Q: How can a nanobody grip a site where greasy helix side chains lie among charged ones, beside a strand with exposed backbone? The target is coenzyme PQQ synthesis protein D (PqqD) from Microbacteriaceae.

Target sequence: MRVADGVGIEVDGDVVYAAPLPDGPIMVLQGVAALIWTVSAGLERGDVAGVVAERTGADVASIRADIDAFLREMLERGLLVED

Starting nanobody: QVQLQESGGGLVQAGGSLRLSCAASGNNARIDIFGWYRQAPGKERELVASISYGGSTIYADSVKGRFTISRDNAKNTVYLQMNSLKPEDTAVYYCAAEAPLPASTRFLGPAYIIYWGQGTQVTVSS

Backbone model:
Amino acid sequence: MRVADGVGIEVDGDVVYAAPLPDGPIMVLQGVAALIWTVSAGLERGDVAGVVAERTGADVASIRADIDAFLREMLERGLLVED
Amino acid sequence: QVQLQESGGGLVQAGGSLRLSCAASGNNARIDIFGWYRQAPGKERELVASISYGGSTIYADSVKGRFTISRDNAKNTVYLQMNSLKPEDTAVYYCAAEAPLPASTRFLGPAYIIYWGQGTQVTVSS
């Protein structure tokens, strides 16, 4: 997965801002949502949950649905793309 | 997903009044916070007023007592009543709406999206 062309990214501390340029809606991500966004670059969609589970200490089975729904939304909004 | 349409701008003499409206349409996401911002030529965009879903309001000091923000939650519409207008109020006025990401959960933490309108010109002549 990678950030879609024409999407601007700003990072301020632990907060990720992502928006279609020049005037698209601004997505604001904090906490685990920001982590999911950050680690998704360079991973296959199916691998993201395992990496997030390792980084957070969470059980992968208990978080997989949340991660899959988040990534589906990023793909539907055209913010992330699959290669 | 959410589209914002401003209306009610125009030309008015100093001391006059205008009422701005902004309707949110789209995927039926609840708008947690509406805001009005303005940008005068050569200046940065500044917050004018904001209102939460529950009705809590914030105003810029420069407009307090003259402007009133309100919202109709059933219509997903925010209003800005502008009274006692001054030439310094001349700007493009932008509607903003903050909505939670549909995928947000307790595990994911805070995640939201900010939508902007195209802006409406307000010009106050002396």

A: It has to cover the nonpolar surface while giving polar groups partners. Every structure and outcome here is computed, with effects judged from a modelled interface and nothing measured in a lab. Numbering runs sequentially along each chain, without an antibody scheme.

The binder works through its CDR3 loop, where all positions from 101 to 115 lie. The early part meets the target's helices, and the later part pairs with its strand. Each round is compared with the reference, the best design so far.

Q: The opening round makes the edit T105L in the binder. What happens?

A: It brings a large predicted loss. Thr105 rests against target Asp66 and hydrogen-bonds to it, whereas the variant has no reliable pose. Leucine lacks a hydroxyl, so it probably leaves that carboxylate without a partner.

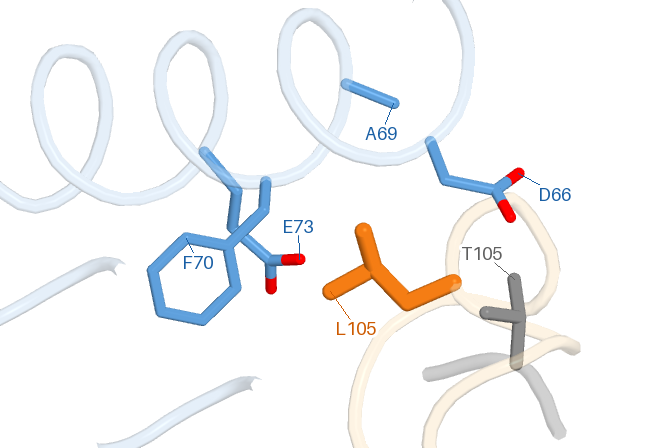
T105L, laid onto the earlier pose near target Asp66 and Phe70, with the old side chain gray, the new one orange and target residues blue. Dashes in these pictures mark polar contacts in a single prediction; the discussion ignores those that don't recur across predictions.

Q: And T105E together with F107Y?

A: Predicted affinity falls, and the placement is uncertain. Glutamate could repel target Asp66, while tyrosine brings a hydroxyl to where Phe107 nestles among target Val32, Val52, Ile63 and Ile67. Either could be responsible.

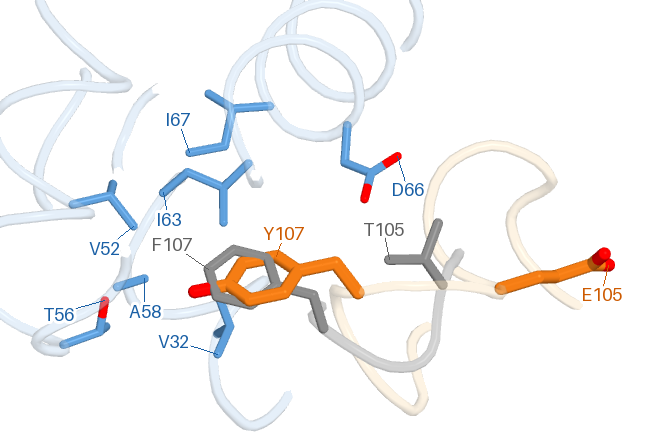
T105E and F107Y, with target Val32, Ile63 and Asp66.

Q: What about F107L with Y112R?

A: The pair gives a predicted loss. Phe107 fills a nonpolar patch, and Tyr112 lies against target Val28 while bonding to its backbone. Both rings go at once and no dependable pose emerges, so their effects cannot be separated.

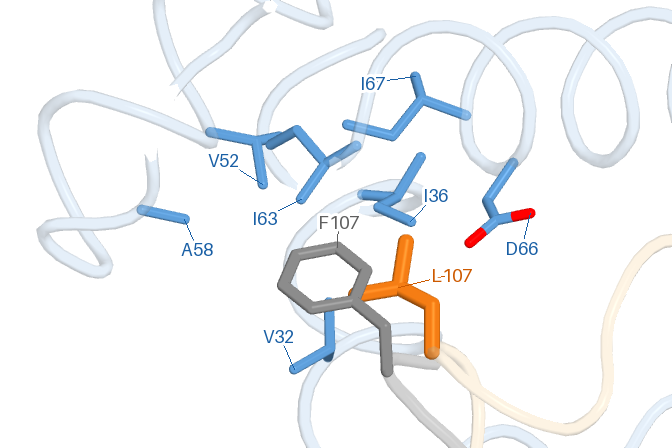
F107L, with target Val32, Val52 and Ile63.

Q: How does I58N, in the binder's CDR2, fare with Y112G?

A: Predicted affinity drops. Binder position 58 has no lasting target contact either way. Gly112 keeps the backbone bond to target Val28 but loses the side-chain packing, and binder Trp116 now meets target Ile26. Lost packing and a floppier strand are plausible costs, though I58N may contribute.

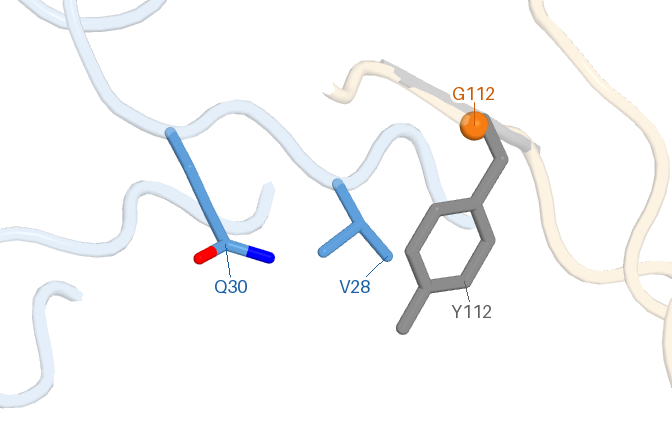
Y112G, with target Val28 and Gln30.

Q: What does F107L do alone?

A: The result is a predicted loss, with no trustworthy pose. Leucine is still hydrophobic, but it is smaller than phenylalanine and may not span the patch between target Val32 and Ile67.

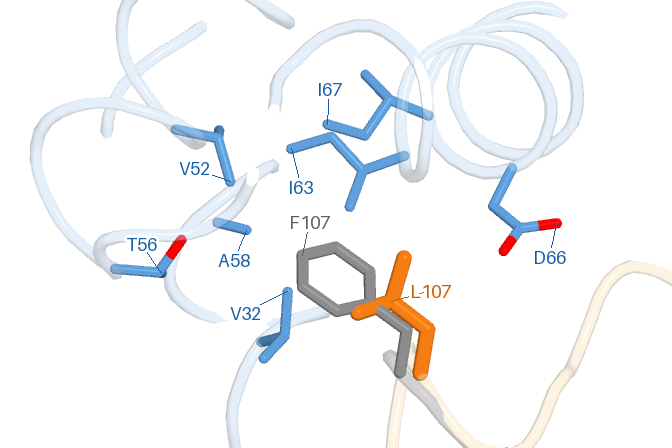
F107L, with target Val32, Ile63 and Ile67.

Q: And F107M?

A: Predicted affinity falls. Met107 still touches target Val32 and Ile63, but gives up Val52 and Ile67 and leans against Asp66. A flexible chain seems to fill this space less well than a flat ring.

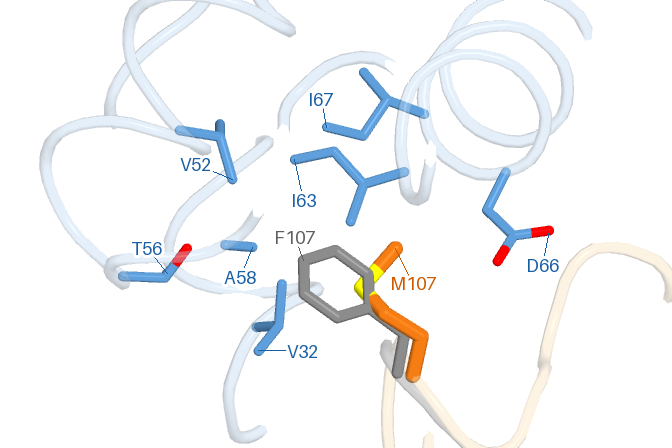
F107M, with target Val32, Val52, Ile63 and Asp66.

Q: What comes of A103S?

A: It gives a predicted gain and becomes the reference. Ala103 sits against target Ala69, Phe70 and Glu73, with a backbone hydrogen bond to Glu73. Serine lets go of Phe70, keeps the rest and adds a side-chain bond to Glu73. The likely benefit is a hydroxyl that serves the carboxylate with little added bulk.

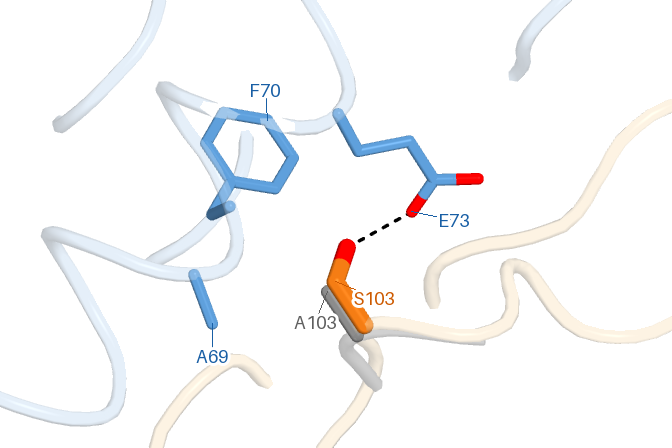
A103S, with target Ala69, Phe70 and Glu73.

Q: With Ser103 in place, what about I113K and Y115N?

A: Predicted affinity falls sharply. In the reference, Ile113 touches target Pro25 and Arg77, and Tyr115 rests on Pro25. The variant cannot be placed with confidence. Lysine may repel Arg77, and asparagine offers the proline little nonpolar surface, but neither edit is isolated.

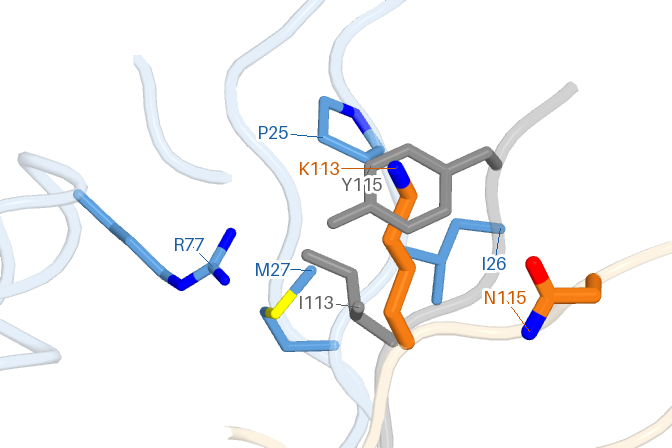
I113K and Y115N, with target Pro25 and Arg77.

Q: How do T105H and F107R turn out?

A: They produce a large predicted loss. His105 gives up the threonine's bond to target Asp66 and finds no steady replacement. Arg107 forms a salt bridge with Asp66 and bonds to the backbone of target Ser62, but abandons Val32, Val52 and Ile63. The new polar contacts apparently cannot repay what the pair removes.

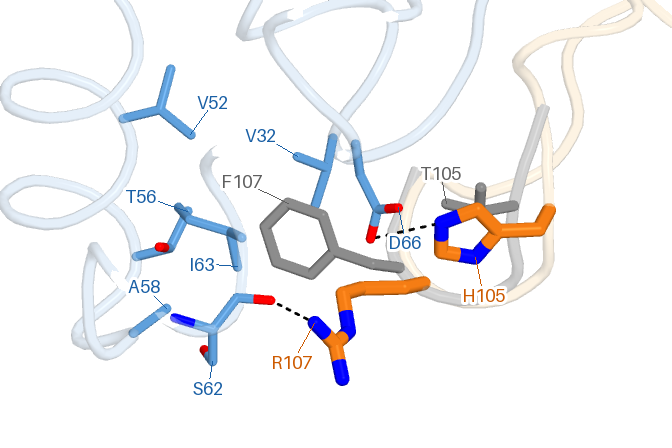
T105H and F107R, with target Val32, Ser62, Ile63 and Asp66.

Q: What follows from P110I with I113T?

A: Predicted affinity rises, and both edits join the reference. Like the proline, Ile110 touches target Gln30 and pairs with its backbone. Thr113 stays against target Pro25 and trades packing on Arg77 for a hydrogen bond to it. That bond may help, as may isoleucine's preference for strands, but the credit cannot be divided.

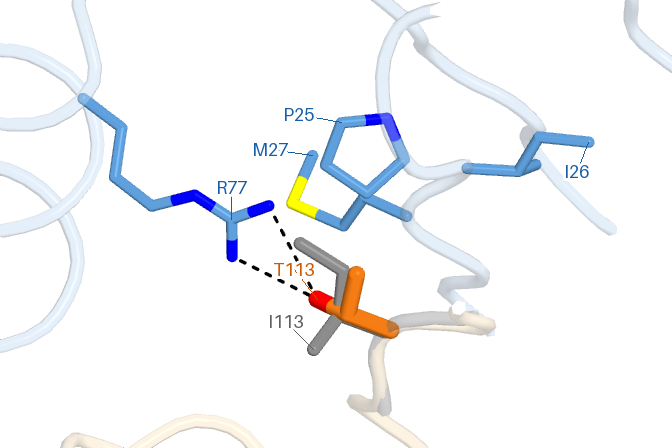
I113T, with target Pro25 and Arg77.

Q: And A29V, in the binder's CDR1, with I114V?

A: This is a predicted gain, so both are carried forward. Binder position 29 makes no steady target contact before or after. Val114 preserves the backbone bond to target Ile26 but loses the isoleucine's packing on Val28. The contacts do not explain the improvement.

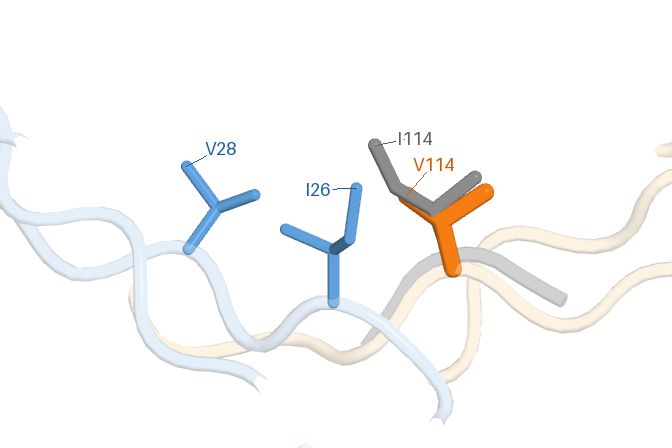
I114V, with target Ile26 and Val28.

Q: What do L101F and T105D do?

A: Predicted affinity drops steeply. Leu101 sits on target Met27 and Phe70, and phenylalanine extends this to Glu73, Met74 and Arg77. Binder Phe107 also regains target Ile67. However, Asp105 loses hold of target Asp66, binder Pro102 leaves Glu73, and Ser103 loses both its Ala69 contact and its backbone bond to Glu73. Extra bulk or charge repulsion may be displacing this stretch of loop.

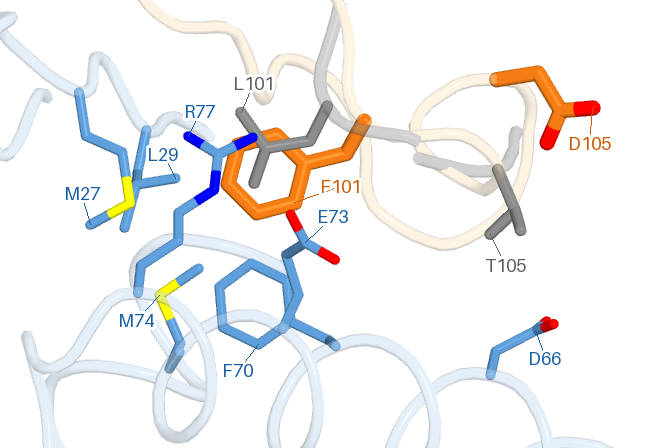
L101F and T105D, with target Met27, Asp66, Phe70 and Glu73.

Q: What about T105M combined with F107L?

A: A large predicted loss follows. Met105 no longer holds target Asp66, and Leu107 only grazes Val32, where phenylalanine packs against both Val32 and Ile63. Binder Leu101 also loses target Phe70, and Leu108 loses its backbone bonds to target Val32 and Ala33. This suggests that positions 105 and 107 help seat their neighbours.

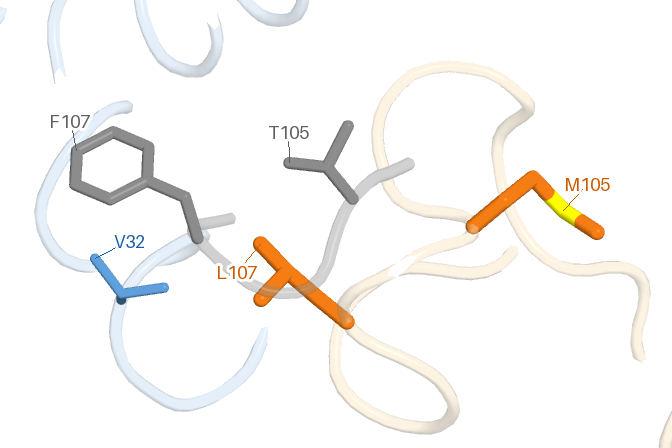
F107L and T105M near target Val32, with the old binder laid onto the new pose.

Q: And L101G with P102R?

A: Predicted affinity falls heavily, and no convincing pose remains. Glycine removes the side chain covering target Met27 and Phe70, and arginine replaces the proline resting on target Glu73. A salt bridge is conceivable there, but both edits probably loosen the loop.

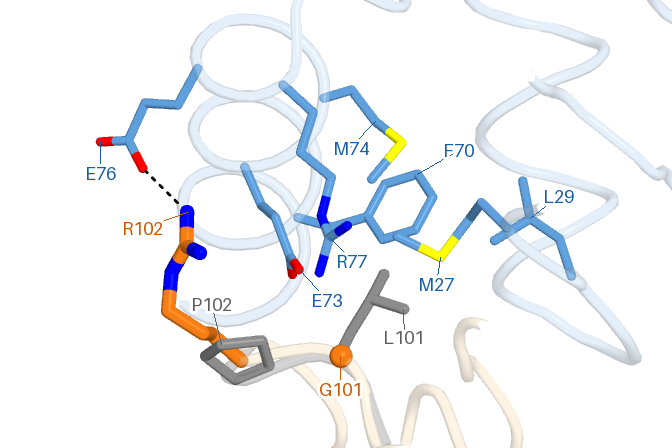
L101G and P102R, with target Met27, Phe70 and Glu73.

Q: How does S103N fare with I110L?

A: The outcome is a predicted loss. Asn103 loses the serine's hold on target Ala69 and Glu73. Leu110 keeps the backbone bond to target Gln30 but shifts its packing to Val32. Binder Arg106 gains a salt bridge with target Asp66 and a bond to Ser62's backbone, while Thr105 loses its Asp66 bond, Leu101 leaves Phe70 and Pro102 leaves Glu73. Asparagine may be too large here, though I110L could share the blame.

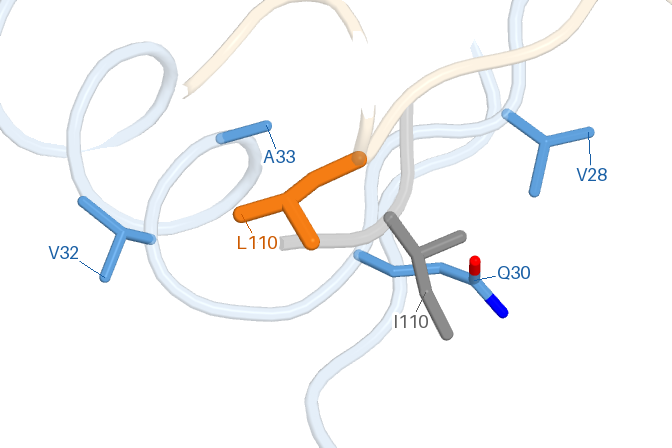
I110L, with target Gln30 and Val32.

Q: What does L101Y do by itself?

A: It causes a large predicted loss. Leucine fits against target Met27 and Phe70, while the tyrosine variant has no reliable placement. A ring may be too bulky here, which would also fit the round containing L101F.

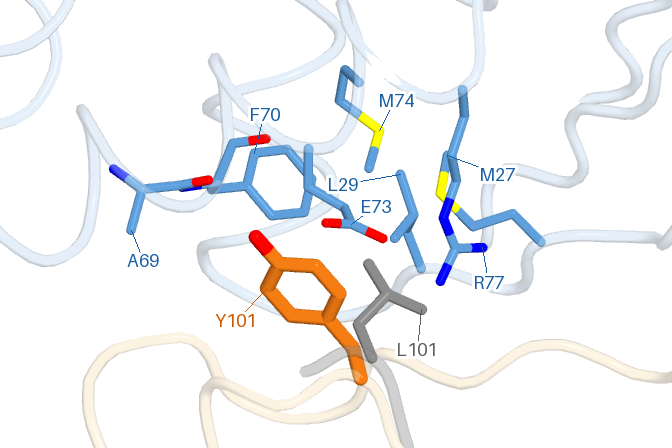
L101Y, with target Met27, Phe70 and Met74.

Q: And A111K with Y115F?

A: Predicted affinity falls a long way, leaving the pose uncertain. Ala111 just brushes target Val28, Leu29 and Ala33, so lysine may lack room. Phe115 retains the ring that meets target Pro25 but drops the hydroxyl. Which edit matters more is unresolved.

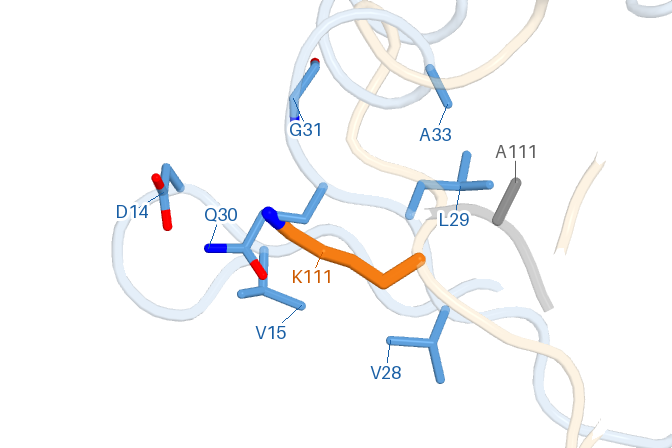
A111K, laid onto the earlier pose, with target Val28, Leu29 and Ala33.

Q: What happens with Y115M?

A: There is a large predicted loss. Methionine still touches target Pro25, and binder Phe107 picks up target Val52, but Thr113 loses both Pro25 and its bond to Arg77. Tyrosine may therefore help hold this end of the loop in position.

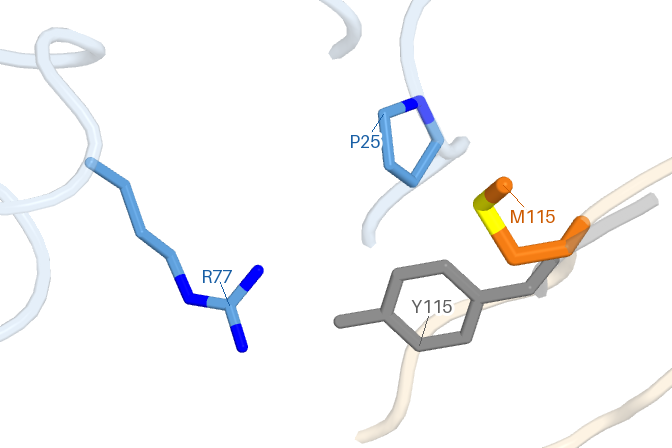
Y115M, with target Pro25 and Arg77.

Q: And Y112R alone?

A: Predicted affinity declines sharply. Like tyrosine, arginine lies against target Val28 and keeps the backbone bond, so the contacts leave the loss unexplained. A flat ring may cover the valine better than a flexible, charged chain.

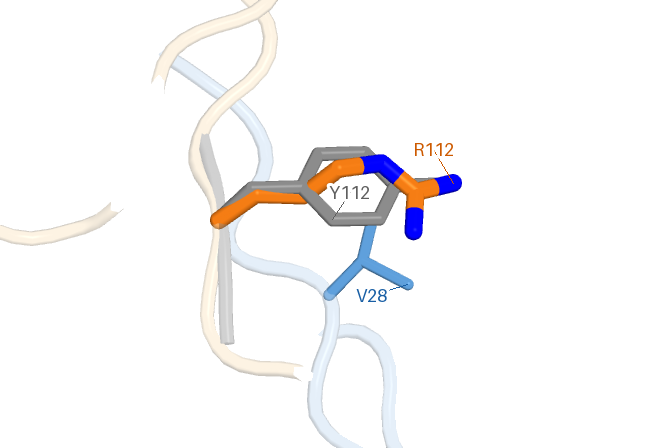
Y112R, with target Val28.

Q: Which design comes out best overall?

A: It is the reference carrying A29V, A103S, P110I, I113T and I114V, with a large predicted gain over the start and a confidently modelled interface.

Final sequence: QVQLQESGGGLVQAGGSLRLSCAASGNNVRIDIFGWYRQAPGKERELVASISYGGSTIYADSVKGRFTISRDNAKNTVYLQMNSLKPEDTAVYYCAAEAPLPSSTRFLGIAYTVYWGQGTQVTVSS

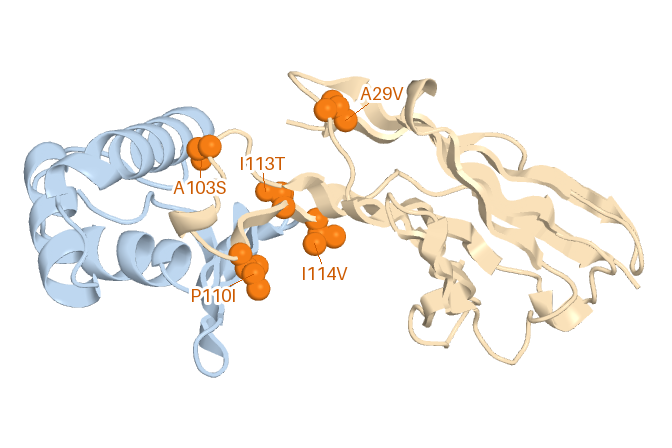
The whole final complex, with the target pale blue, the binder pale orange and side chains that differ from the start as orange spheres.

Q: So what does this target want from a binder?

A: The predictions favor a CDR3 that pairs backbone to backbone with the target: binder positions 114, 112 and 110 with target Ile26, Val28 and Gln30, and Leu108 with Val32 and Ala33. Nonpolar cover comes from binder Leu101 on target Met27 and Phe70, Phe107 on Val32 and Ile63, Tyr112 on Val28, and Tyr115 on Pro25.

For the charged residues, the predictions favor small hydroxyl side chains: binder Ser103 for target Glu73, Thr105 for Asp66 and Thr113 for Arg77. Branched Ile110 and Val114 suit the strand, though these two and Thr113 appear only in paired edits.

The modelled results argue against replacing the rings at binder positions 107, 112 and 115, putting a ring at 101, or giving up the hydroxyl at 105. Paired edits also suggest caution with larger residues at 103 and 111, and with like charges facing target Asp66 or Arg77. A new salt bridge is not expected to help if the loop gives up its existing contacts to make it.